# Side-chain changes in a minibinder against a RecG wedge domain

This site asks a small helical binder to cover exposed hydrophobic side chains while also accommodating the arginines and acidic residues scattered among them. Covering nonpolar surface is generally favorable, but any charge buried along the way needs a partner to replace the water it loses. The target is a RecG wedge domain-containing protein from an Alphaproteobacteria bacterium, and the binder has 64 residues in three helices. Every structure and binding outcome described here is computed, not measured.

Target sequence: MRPAILDKLFAPATVLPGIGSQLAKLFERLAGPLVLDLLWHLPTGLVDRRSSPPISALERDQIATLAVRVEAHQPGHGRRPSRVLCTDNTGTLTLVYFNVRGDQLARLLPIGAERVVSGRVELYNGMPQIAHPDLVLRPDELDRLKPIEPVYPLTGGLSPRVVQKAVEGALDRVSALPEWIDPGLRERRSWPHWEEAVHQVHAPGAEADVLPTTPARERLL

Starting binder: DEELEDMEMMSRFYNHQYSQLPEEKREDFREAYYELLARLREDEDFTNEAFYRRLNEVYEELRQ

Each mutant is built on, and compared with, the best design so far, called the incumbent. Mutations are always in the binder, and the residues they contact belong to the target.

## 1. M9D and R41K

In helix 1, M9 lies against target P160 and R161. In helix 2, R41 hydrogen-bonds to the backbone of target G78 and F98. The double mutant is predicted to bind more tightly and becomes the incumbent.

D9 forms a salt bridge with R161 and hydrogen-bonds to its backbone and to S159, whereas K41 only grazes the target. An aspartate that satisfies both a positive charge and nearby hydrogen-bond donors is the likelier source of the gain, although neither mutation is tested alone.

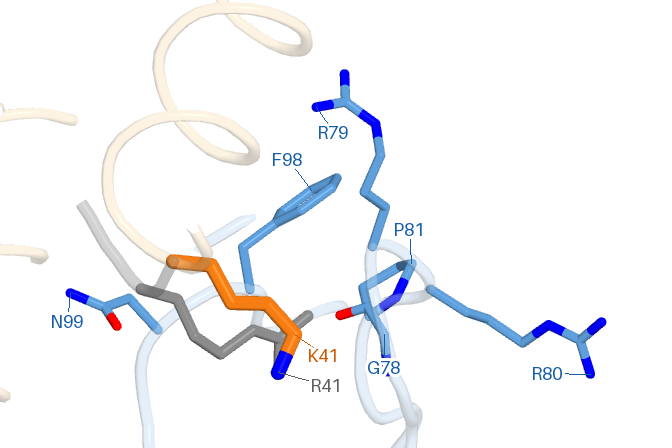
R41K near target G78, R80, F98 and N99, with the old side chain in gray, the new one in orange and target residues in blue. In every panel, a dashed line is a polar contact in that particular model; a bond that most other predictions lack is treated as absent in the text.

## 2. E3Y, L4I and Y34M

E3 brushes target Q104, and L4 rests on L108. Y34, in helix 2, contacts F98 and A131 and hydrogen-bonds to E122 and Q129. The mutant ranks about level, so the incumbent stays.

Y3 reaches N99 and V100, and I4 adds V100, but M34 retains only F98. Gains on helix 1 may offset the loss of the tyrosine's hydrogen bonds.

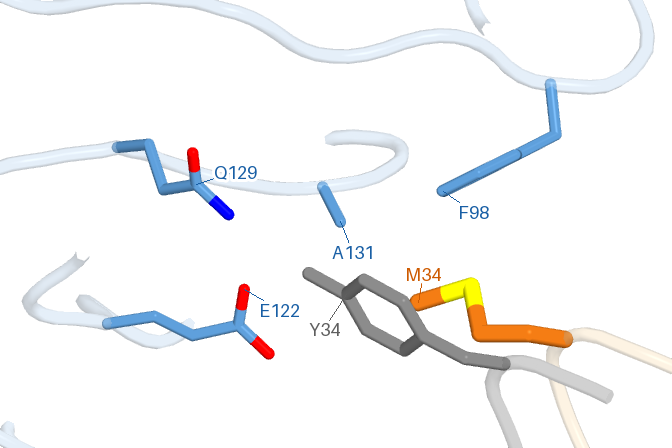
Y34M beside target F98, E122, Q129 and A131.

## 3. L4R and M7Q

L4 touches target L108, while M7, one turn along, touches N99 and H132. Predicted binding is essentially unchanged, and neither mutation is kept.

R4 still lies on L108, plausibly through the aliphatic part of its side chain. Q7 preserves the H132 contact and hydrogen-bonds to N99. Long polar residues seem able to stand in here.

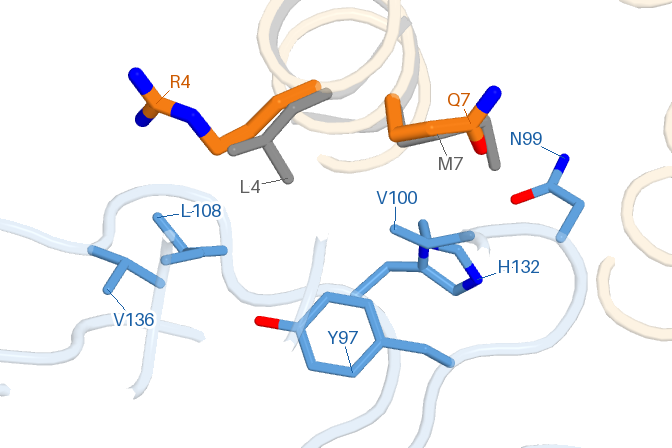
L4R and M7Q among target N99, V100, L108 and H132.

## 4. F13Q

F13, in helix 1, covers target L154 and P160. Glutamine is computed to be neutral, leaving the incumbent in place.

Q13 touches both residues as well, which suggests that this nonpolar patch does not require an aromatic ring.

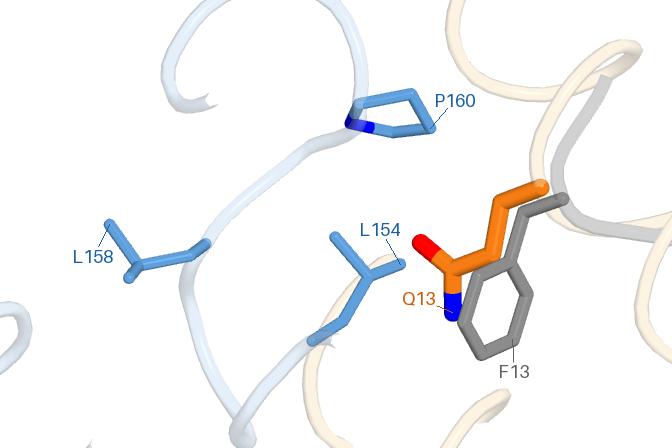
F13Q next to target L154, L158 and P160.

## 5. E8Q, L37K and E49A

E8 lies against target D134, L37 against F98 and H132, and E49, in helix 3, against G157. Together the mutations make little difference to the ranking and are set aside.

Q8 moves to L135 and hydrogen-bonds to the V136 backbone, K37 makes only faint contact, and A49 still meets G157. Removing an acid from beside D134 might compensate for the looser fit at position 37.

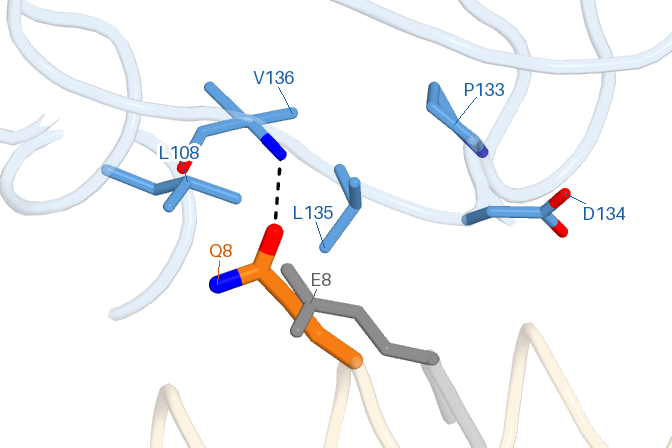
E8Q near target D134, L135 and V136.

## 6. F13V

The incumbent still has F13 over target L154 and P160. Valine is predicted to boost binding and is carried forward.

V13 touches only P160, and binder R12 gains close contact with target E149. A compact side chain may let helix 1 settle more comfortably, although the contacts alone do not establish this.

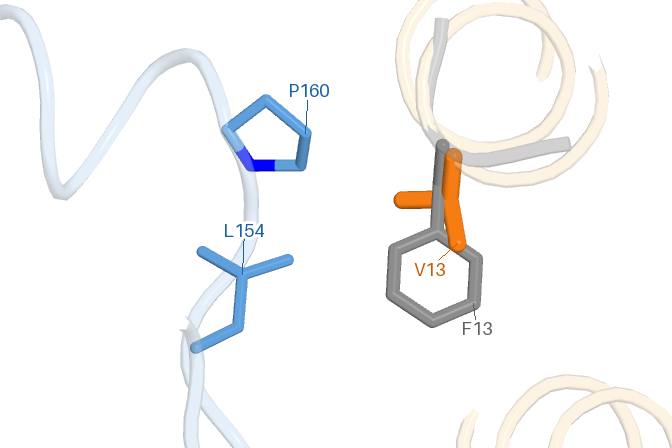
F13V beside target L154 and P160.

## 7. E8Q and V13Q

E8 sits against target D134, and V13 against P160. This mutant ranks far worse and is discarded.

Q8 stays by D134, and Q13 touches L154 and P160, while binder D9 loses its salt bridge to target R161. That loss may contribute, but both glutamines appeared in earlier neutral mutants, and the local contacts do not explain so large a drop.

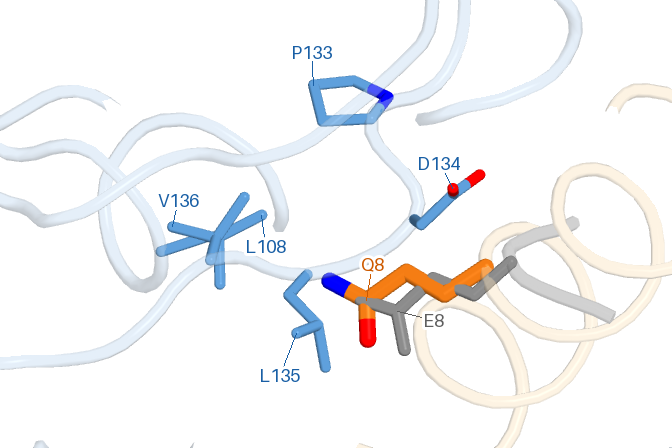
E8Q with target P133, D134, L135 and V136.

## 8. M7L

M7 contacts target N99 and H132. With leucine, the binder is predicted to bind more weakly, so methionine stays.

L7 touches V100 instead, and binder R12, N15 and Y34 each lose a contact. Since glutamine retained both original partners in mutant 3, the position probably suits a longer, flexible side chain better than a shorter, branched one.

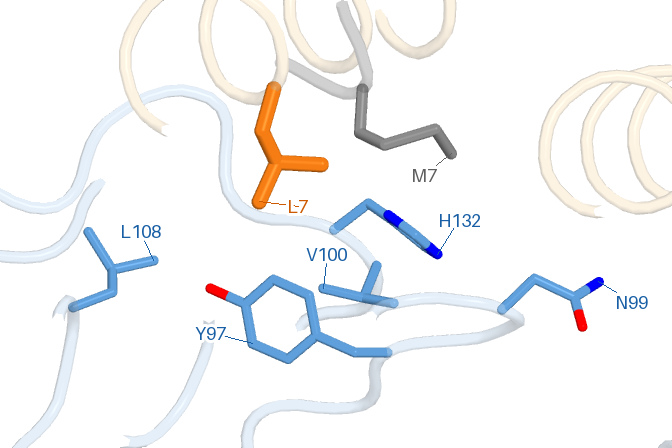
M7L among target Y97, N99, V100 and H132.

## 9. R12M and Y33Q

R12, in helix 1, forms a salt bridge with target E149 and hydrogen-bonds to the D134 backbone, despite the nearby positive charge of R49. Y33, in helix 2, skims H132. The pair is computed to be unfavorable and is dropped.

M12 touches D134 and P160 without either polar interaction, and Q33 has no stable partner. Binder E5 and D6 also lose salt bridges to target R161, though E8 gains one. Arginine's pairing with E149 may outweigh repulsion from R49, but losing the ring at position 33 could also matter.

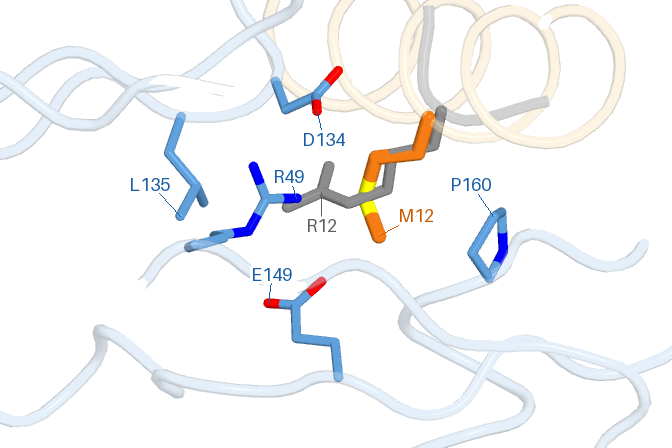
R12M near target R49, D134, E149 and P160.

## 10. L4P and R12Y

L4 rests on target V100 and L108, and R12 pairs with E149. These mutations are predicted to diminish binding sharply, and the incumbent stands.

P4 keeps both neighbors and adds Q104. Y12 reaches V47 and V151 and hydrogen-bonds to Q164 and the P150 backbone. Despite these additions, the E149 salt bridge is gone, and proline may distort the start of helix 1. Either could be responsible.

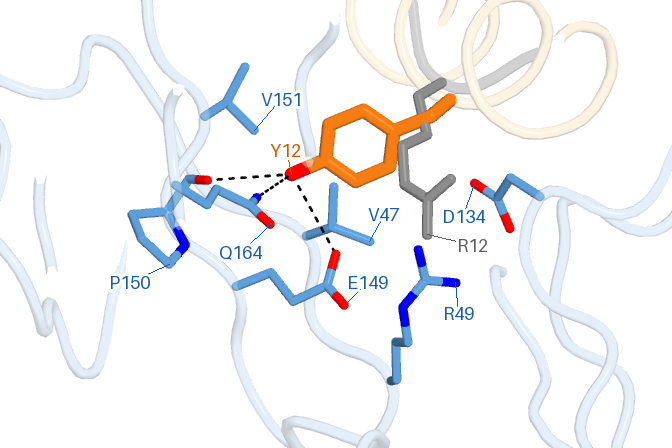
R12Y among target V47, E149, P150, V151 and Q164.

## 11. L4A

Here only L4, with its contacts to target V100 and L108, is changed. The mutant ranks worse, and leucine is retained.

A4 scarcely reaches Q104 and L108. Isoleucine and arginine both maintained contact with L108 in neutral mutants, so a lone methyl group is probably too small to cover this surface.

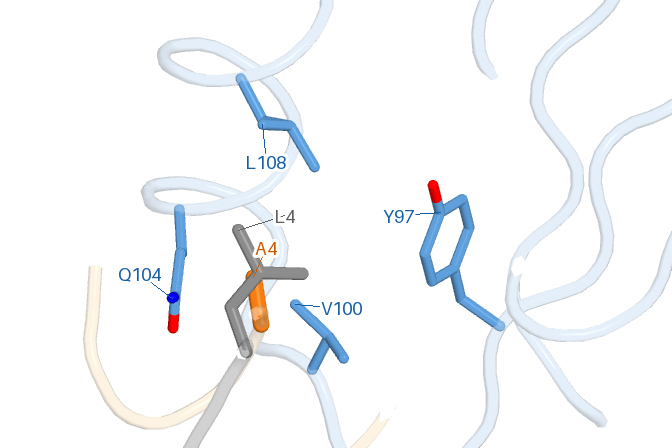
L4A beside target V100, Q104 and L108.

## 12. V13Q, Y33F and L37M

V13 touches target P160, Y33 lightly meets H132, and L37 lies against F98 and H132. The triple mutant is predicted to bind more tightly and takes over as the incumbent.

The binder shifts on the target. F33 now sits against F98 and H132, M37 makes only glancing contacts, and Q13 spans L154 and P160. Binder E3 gains salt bridges to target R101 and R107. Removing the hydroxyl may let the ring at position 33 nestle against the target's aromatics, but no mutation can be credited individually. Set against mutant 7, this result suggests that the effect of Q13 depends on its context.

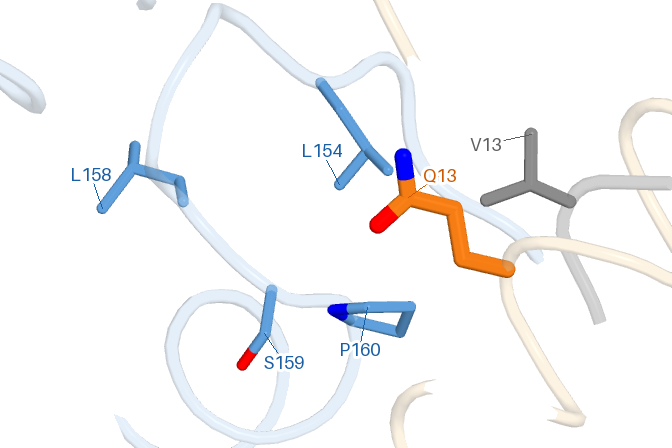
V13Q near target L154, L158, S159 and P160.

## 13. N56Q

N56, in helix 3, lies at the fringe of the target loop containing L154, T155 and G156. The ranking hardly moves, and asparagine stays.

The longer Q56 makes firmer contact with this loop, but extra touching at the rim apparently adds little.

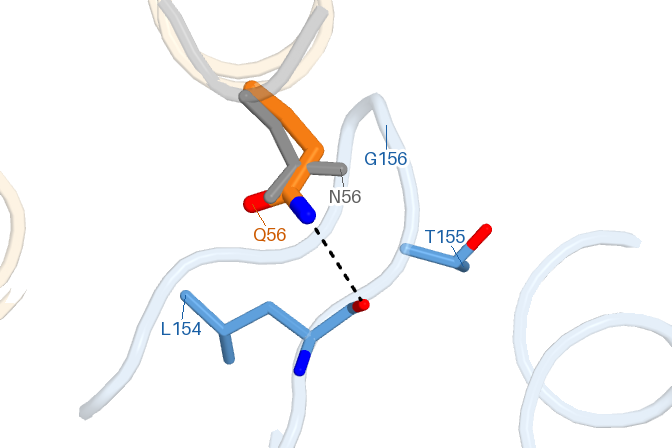
N56Q alongside target L154, T155 and G156.

## 14. E5Q

In the shifted complex, E5 only brushes target R161. Removing its charge has no clear effect on predicted binding, and the incumbent is unchanged.

Q5 is similarly peripheral. An acid that is near an arginine without pairing with it probably contributes little.

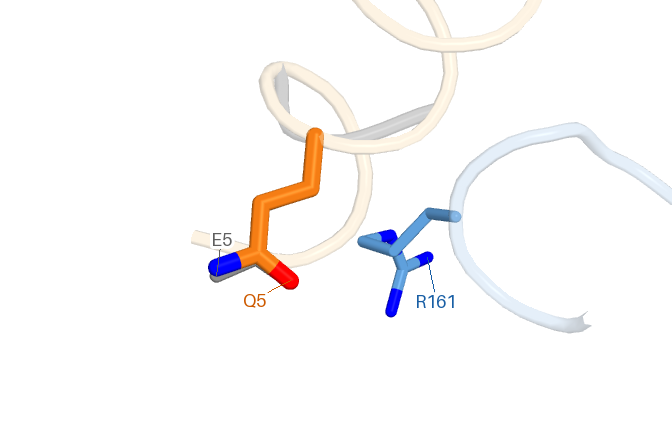
E5Q near target R161.

## 15. F33W and Y52M

F33 contacts target F98 and H132, while Y52, in helix 3, covers G157 and S159. The combination is computed to be strongly unfavorable and is not kept.

W33 retains only H132, and M52 only S159. Binder R30 also loses contact with target F98, and Y34 loses its backbone hydrogen bond to N99. The larger indole may displace helix 2, although a cost from M52 cannot be excluded.

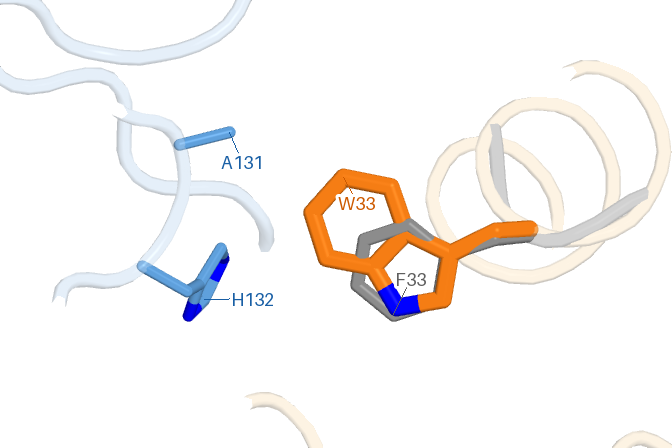
F33W near target A131 and H132, with the old binder laid onto the new pose.

## 16. L4V, E8Y and Y52Q

L4 now touches target Q104, R107 and L108. E8 contacts L135 and forms a salt bridge with R144, and Y52 covers G157 and S159. The mutant ranks on a par with the incumbent, which remains.

V4 keeps only L108, while Y8 spreads over L108, L135 and V136. Q52 hydrogen-bonds to the backbone of T155, G157 and L158. These gains may balance the lost contacts, and position 52 seems able to do without a ring when polar bonds replace it.

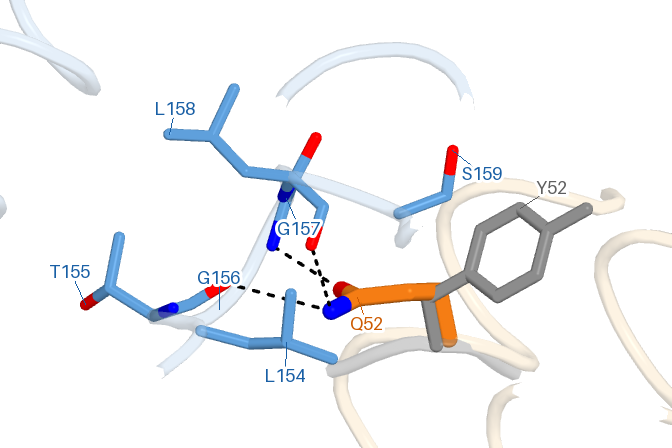
Y52Q along the target loop from L154 to S159.

## 17. S11G

S11, in helix 1, rests against target H132. Glycine is predicted to leave binding much as it was and is not adopted.

G11 has only slight contact with H132 and D134, while binder N15 gains hydrogen bonds to target R120 and the A131 backbone. The serine side chain appears dispensable. Binder D9 also loses its salt bridge to target R161, so that loss need not always be costly.

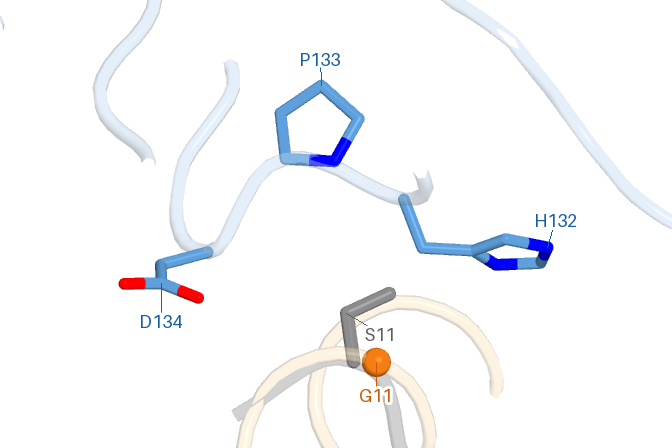
S11G beside target H132, P133 and D134.

## The best design

Mutant 12 is the overall best. It differs from the starting binder by M9D, F13Q, Y33F, L37M and R41K, ranks far better, and has a confidently predicted interface.

Final binder: DEELEDMEDMSRQYNHQYSQLPEEKREDFREAFYELMARLKEDEDFTNEAFYRRLNEVYEELRQ

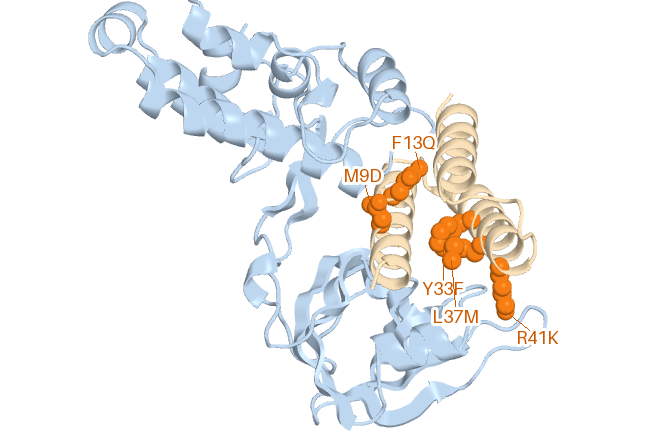
The final complex, with the target in pale blue, the binder in pale orange and side chains that differ from the start as orange spheres.

## What this target wants from a binder

The predictions favor a first helix that combines hydrophobic coverage with well-placed charges. Binder position 4 needs enough side chain to reach target L108, and position 7 prefers flexible methionine to leucine. The best design places binder D9 against target S159 and R161, R12 against E149, and E3 against R101 and R107, although none of these residues is tested alone. Over target P160, position 13 does better with valine than with phenylalanine, while glutamine depends on the accompanying mutations.

On helix 2, the modelled preference is for phenylalanine at binder position 33, against target F98 and H132, with Y34 alongside. On helix 3, tyrosine or a hydrogen-bonding glutamine at position 52 suits the target loop around G157. The changes tried at binder positions 5, 11 and 56 matter little.

The predictions argue most directly against L4A and M7L. Proline at position 4, loss of R12, glutamine or tryptophan at 33, methionine at 52 and the pairing of E8Q with V13Q also warrant caution, though that evidence comes from combined mutations. Additional contacts alone do not guarantee tighter predicted binding.